# Mutating a nanobody against ribosomal silencing factor RsfS

The target was ribosomal silencing factor RsfS from Acidobacteriota.

Target sequence: MCILSHYSTIRSGAILSGADRNQPDTPLWLVAVRAAESKKATEIKVLDLTGVTSFTDCFVVCTGANARQIQAITEEIGLKLKEHGEFPISMEGYNQAEWVLVDYGDFLVHIFSPRSRAYYDLERLWRNARNVEIPAA

Starting nanobody: QVQLVESGGGLVQVGGSLRLSCVVSGSVFGYSNAGWYRQAPGKRREMVADINSADTIKYAGSVKGRFTISRDNAKKTSYLQMNNVKPEDTGVYYCRLLAFIFYWGQGTQVTVSS

A model of the two together, with the target as the first chain:
Amino acid sequence: MCILSHYSTIRSGAILSGADRNQPDTPLWLVAVRAAESKKATEIKVLDLTGVTSFTDCFVVCTGANARQIQAITEEIGLKLKEHGEFPISMEGYNQAEWVLVDYGDFLVHIFSPRSRAYYDLERLWRNARNVEIPAA
Amino acid sequence: QVQLVESGGGLVQVGGSLRLSCVVSGSVFGYSNAGWYRQAPGKRREMVADINSADTIKYAGSVKGRFTISRDNAKKTSYLQMNNVKPEDTGVYYCRLLAFIFYWGQGTQVTVSS
């Protein structure tokens, strides 16, 4: 399941450390979504790939208007996930900032320019994946 | 394990032709976007040609009209036909496959001699 809160809360005590004691457990993909929102990413979607492949559980997909914003979104996602003890397995495309792909294992983050979003059309490619509702902030 | 293997590189005279091939071996779900990139010594890797899942093709301006990308999805193979090569086409050519992540080949050297 895209929502693996048990998985995320087991890691290195992030929920149990000081200032965060009163926050509910947050799935790591949702941490990434909130980080993207805070940097004004648009067209944010989550695709559930369980039942489609065993490679990863879900895609977090979003759009930045330009290279600078795409890089800022990428950096904020990295910062917020690091606060939860999560580091990327790999990252590609950061310098060109037309399509940044960050592999966190249980989920992948795709940050597109509008042009690249339309060109690669991952939603059509993975149309058998279920859209995950993003909770309101 | 997914592996991409380039072939067809080598020495070619200015104005000549080469055909590069990239064969995907191993299991890959979602093979649908393929690309060719190149890197000259001391330069960044640059896109040469790309074909998306809808068969839309992009070329670098420096190769448009001279290079042609194609693919055979049943054989999981992409091709780069290089015609009328120029000295600035010299470099290591890499194929790239998009599935869940980017997969890269090991590269094949193309050297254009005058």

Every structure and outcome here was a computed prediction, not a laboratory measurement.

## Mutant 1: D50->H + N52->L

In the binder's CDR2, D50 and N52 both hydrogen-bonded to target Y119 and lay against it. Predicted affinity fell, and the starting design remained the running best. The mutant had no reliable pose. Both mutations may have disturbed the polar network around the tyrosine, since histidine is bulkier than aspartate and a leucine side chain cannot hydrogen-bond.

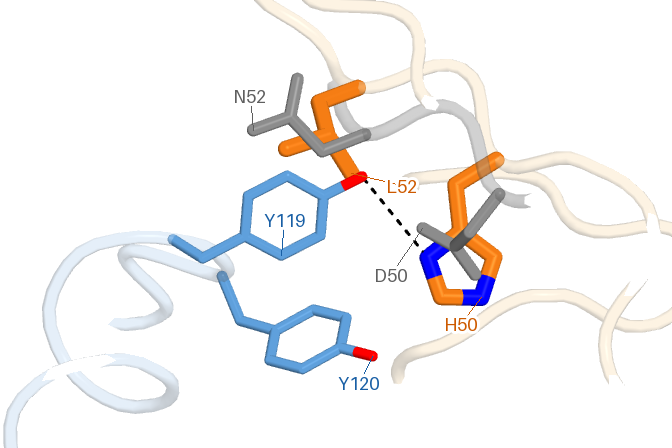
D50->H + N52->L beside target Y119 and Y120, with old side chains gray, new ones orange and target residues blue. Throughout, dashed lines are the polar contacts of just the one model drawn; only those that persist from model to model count as bonds in the text.

## Mutant 2: T56->I + A99->V

Binder T56 in CDR2 touched target Y119 and shared a backbone hydrogen bond with it, while A99 in CDR3 grazed target W126. The modelled interface improved, and this mutant became the running best. Both new residues kept the old contacts, leaving the gain unexplained, although added nonpolar surface near aromatic rings may have helped.

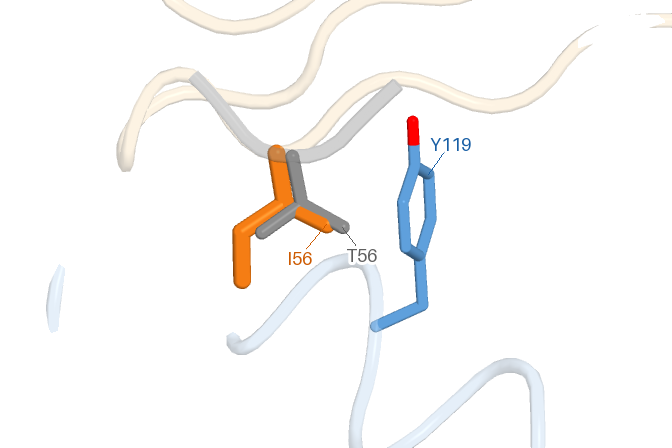
T56->I beside target Y119.

## Mutant 3: I56->L + I101->V

Binder I56 rested on target Y119, and I101 in CDR3 met target F55, L101, D103 and L108. The pair was predicted to destabilize the complex and was dropped. Binder L56 kept the backbone hydrogen bond but lost its packing, and V101 no longer reached target D103. Either loss could have mattered.

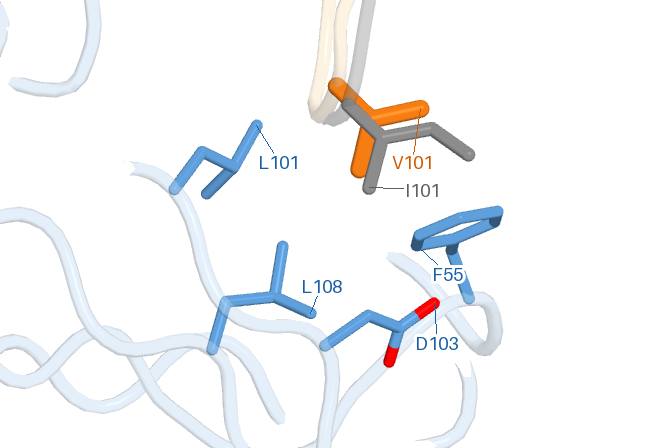
I101->V among target F55, L101, D103 and L108.

## Mutant 4: I101->Y

Tyrosine replaced binder I101 on the same mostly hydrophobic patch. The modelled interface deteriorated, so isoleucine stayed. The new ring touched target F55 and L101 but missed D103 and L108. Elsewhere, binder I56 and F102 lost packing against target Y119 and L101, respectively, while binder L98 gained target Y120. The bulky ring probably fitted poorly and shifted the binder.

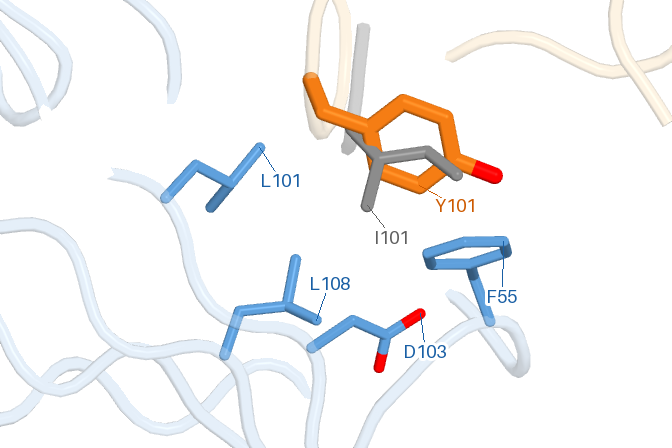
I101->Y among target F55, L101, D103 and L108.

## Mutant 5: N52->L + L98->M

Binder N52 hydrogen-bonded to the backbone of target Y119, and L98 in CDR3 leaned on target W99. Predicted affinity fell sharply, and neither mutation was kept. No dependable pose emerged. N52->L had also appeared in mutant 1, casting suspicion on the loss of its amide, but methionine may have added to the cost.

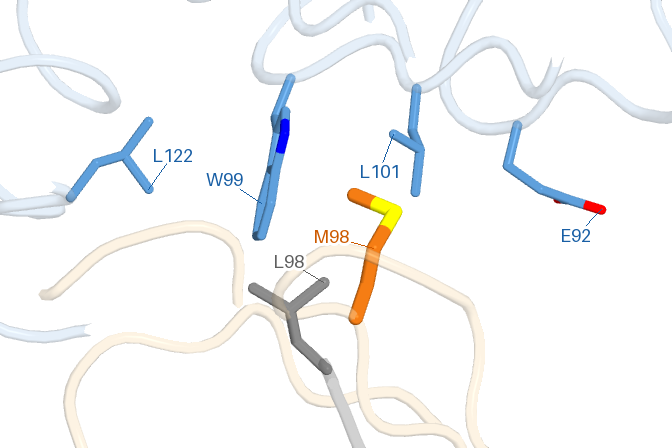
L98->M near target E92, W99, L101 and L122.

## Mutant 6: F29->L + A54->E

Binder F29 in CDR1 lay against target W126, and A54 in CDR2 brushed target R124. These mutations were predicted to destabilize the complex, so the running best stood. The pose was too uncertain to reveal why. Losing an aromatic partner for the tryptophan may have outweighed any attraction between glutamate and arginine.

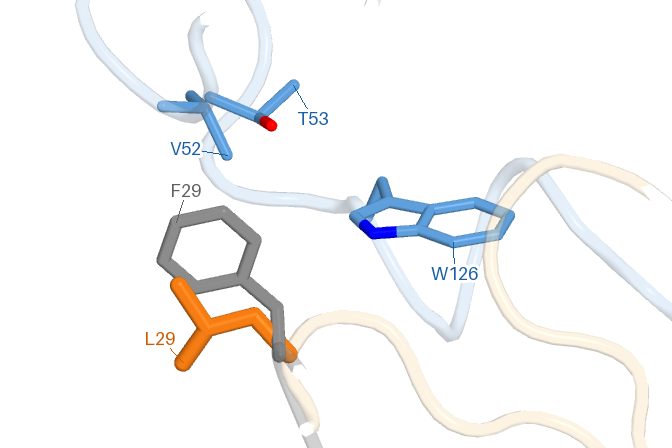
F29->L near target V52, T53 and W126.

## Mutant 7: N33->Y + D50->W + I101->L

Binder N33 in CDR1 touched target Y120, D50 hydrogen-bonded to target Y119, and I101 covered the patch around target F55. The modelled interface deteriorated severely, and the mutant was discarded. It could not be placed with confidence. Two large rings may have crowded the target's tyrosines, though no mutation's effect was isolated.

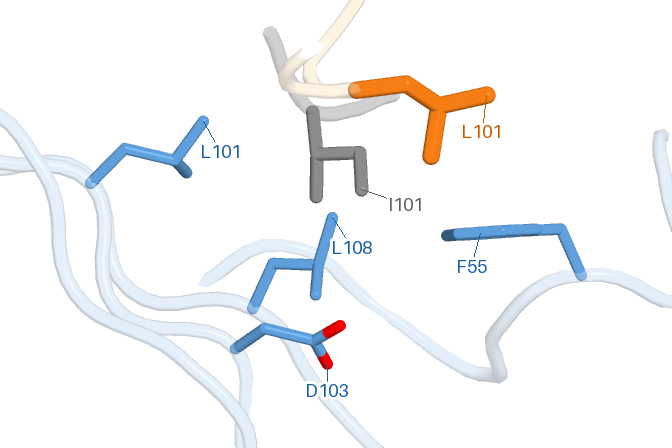
I101->L, overlaid on the earlier design's pose, with target F55, L101, D103 and L108.

## Mutant 8: L98->F

In the running best, binder L98 packed only against target W99. With phenylalanine there, predicted affinity rose greatly, and the mutation was carried forward. The ring reached target F59, W99, L101, H110, L122 and L125, and binder D50 gained packing and a hydrogen bond with target Y120. As the only mutation, L98->F earned the credit. Its broad, flat side chain probably filled a largely hydrophobic pocket that leucine had left partly empty.

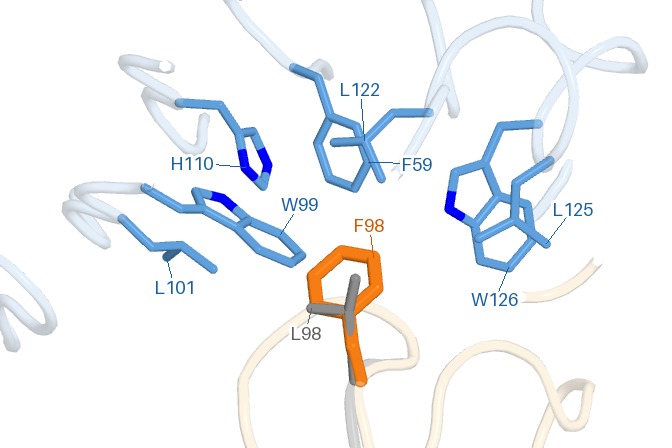
L98->F among target F59, W99, L101, H110, L122 and L125.

## Mutant 9: K58->Y + I101->L + Y103->M

Binder K58 in CDR2 lay along target Y119. In CDR3, I101 now packed only against target F55, which binder Y103 touched lightly. The combination was predicted to destabilize the complex strongly and was set aside. Without a trustworthy pose, the cause stayed open. I101->L was shared with mutant 7, so leucine's different branching may have suited this loop poorly.

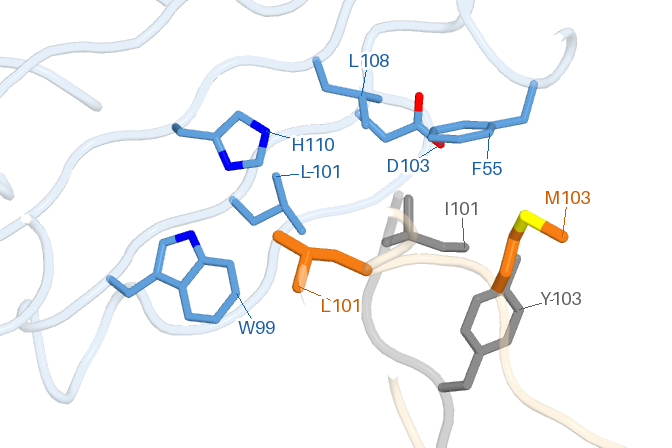
I101->L + Y103->M near target F55, W99, L101 and L108.

## Mutant 10: D50->I + I56->L + F98->I

Binder D50 hydrogen-bonded to target Y119 and Y120, I56 rested on target Y119, and F98 occupied the pocket. Predicted affinity fell steeply, leaving the running best unchanged. No clear binding mode remained. Removing both the carboxylate and the pocket-filling ring probably weakened two anchors at once.

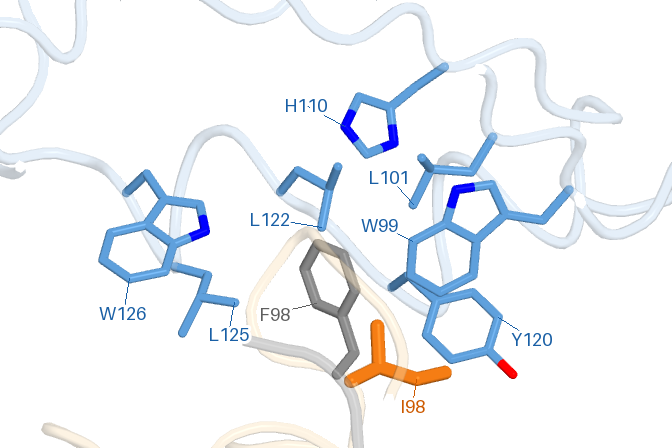
F98->I, overlaid on the earlier design's pose, with target W99, H110, L122 and L125.

## Mutant 11: S32->L + F102->R

Binder S32 in CDR1 skimmed target L125, while F102 in CDR3 covered target E92, W99 and L101. The modelled interface deteriorated markedly, and both mutations were dropped. The new contacts could not be assigned reliably. Arginine could in principle pair with target E92, but it was probably a poor substitute for a ring on the adjoining nonpolar surface.

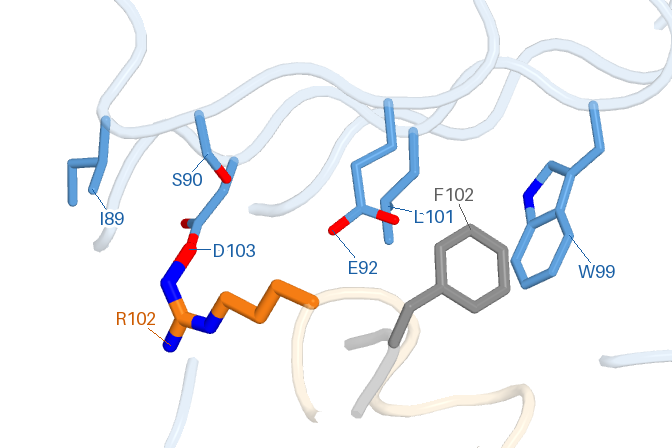
F102->R near target E92, W99, L101 and D103.

## Mutant 12: K58->L + I101->T

Binder K58 touched target Y119, and binder I101 touched target F55. This pair was predicted to stabilize the complex and joined the running best. Both new residues kept those partners. Binder V99 gained a backbone hydrogen bond to target W126 and F100 gained contact with target V52, while F98 lost target L101. CDR3 may have settled more favorably, though neither mutation could be credited alone.

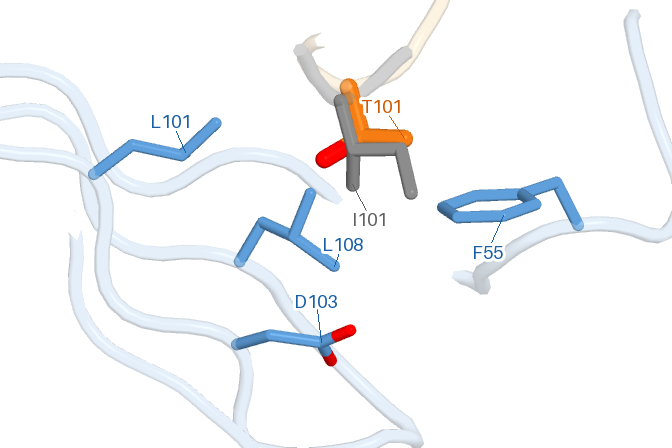
I101->T near target F55, L101, D103 and L108.

## Mutant 13: Y31->A + S32->Y + N33->I

In the binder's CDR1, Y31 had no consistent partner, S32 now packed against target L125, and N33 met target Y120. Predicted affinity rose, and all three mutations were retained. Binder A31 and Y32 only grazed target L125, whereas I33 packed against both it and target Y120. That wider hydrophobic contact was a plausible source of the gain, which came despite binder R96 losing its hydrogen bond to target Y120.

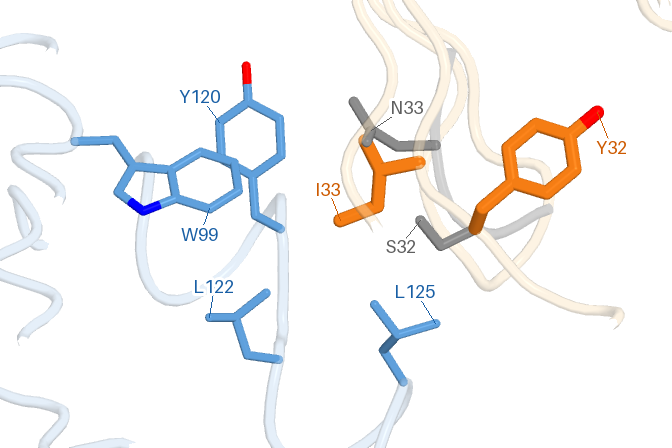
S32->Y + N33->I near target W99, Y120, L122 and L125.

## Mutant 14: I33->F + D50->W + F102->M

Binder I33 bridged target Y120 and L125, D50 hydrogen-bonded to target Y119 and Y120, and F102 lay across target E92, W99 and L101. A large fall in predicted affinity left the running best in place. The mutant found no convincing pose. As in mutant 7, a ring at position 33 accompanied D50->W, suggesting crowding again, although losing binder F102 may also have hurt.

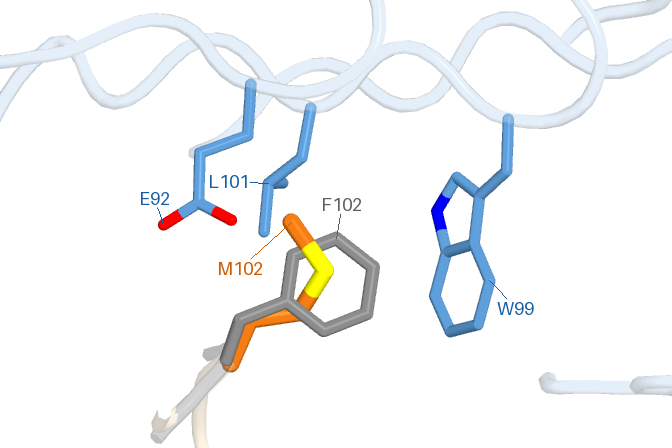
F102->M, overlaid on the earlier design's pose, with target E92, W99 and L101.

## Mutant 15: F100->Y

Binder F100 in CDR3 nestled among target V52, T53, F55, F59 and W126. Predicted affinity was essentially unchanged, and phenylalanine was kept. Tyrosine still touched target T53, F55 and W126 but lost V52 and F59. The shared aromatic ring apparently preserved enough packing.

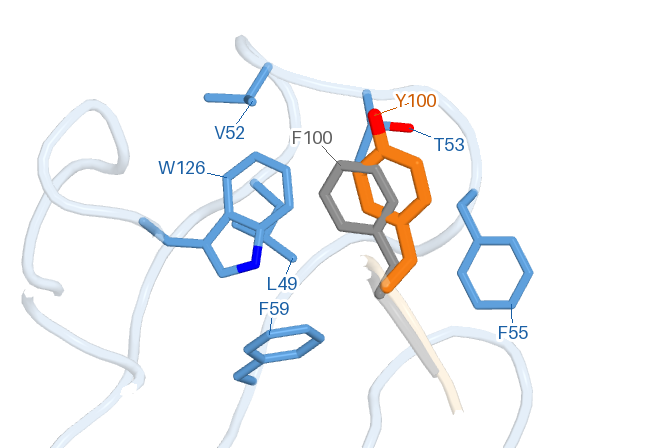
F100->Y among target V52, T53, F55, F59 and W126.

## The final design

Mutant 13 was the overall best, with predicted affinity far above that of the start and a confidently modelled interface. It carried Y31->A + S32->Y + N33->I + T56->I + K58->L + L98->F + A99->V + I101->T.

Final sequence: QVQLVESGGGLVQVGGSLRLSCVVSGSVFGAYIAGWYRQAPGKRREMVADINSADIILYAGSVKGRFTISRDNAKKTSYLQMNNVKPEDTGVYYCRLFVFTFYWGQGTQVTVSS

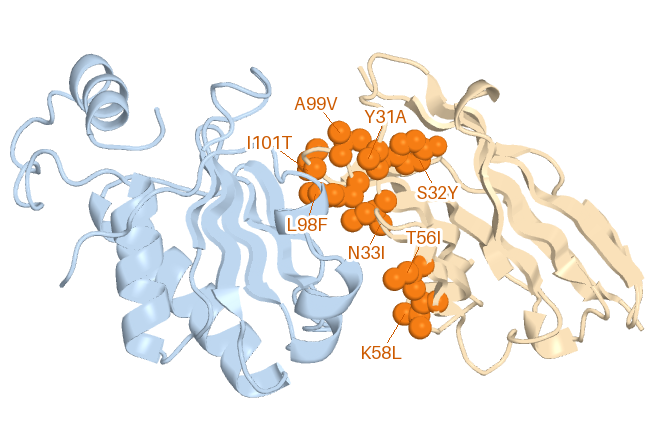
The final complex, with the target pale blue, the binder pale orange and side chains that differ from the start as orange spheres.

## What RsfS wanted from a binder

The predictions favored an aromatic CDR3. The clearest gain came from binder F98, in the pocket lined by target F59, W99, H110, L122 and L125. Beside it, binder position 100 accepted phenylalanine or tyrosine, and F102 covered target W99 and L101. Framework W104 of the binder hydrogen-bonded to target E92.

Around target Y119 and Y120, the predictions favored small hydrogen-bonding residues, binder D50 and N52, flanked by aliphatic I33, I56 and L58.

They disfavored tyrosine at binder position 101, where isoleucine or threonine served. Predicted affinity also fell whenever binder D50, N52 or F102 was replaced, a ring was placed at 33, or leucine was placed at 56 or 101. Those mutations always came with others, so each individual warning remained an inference.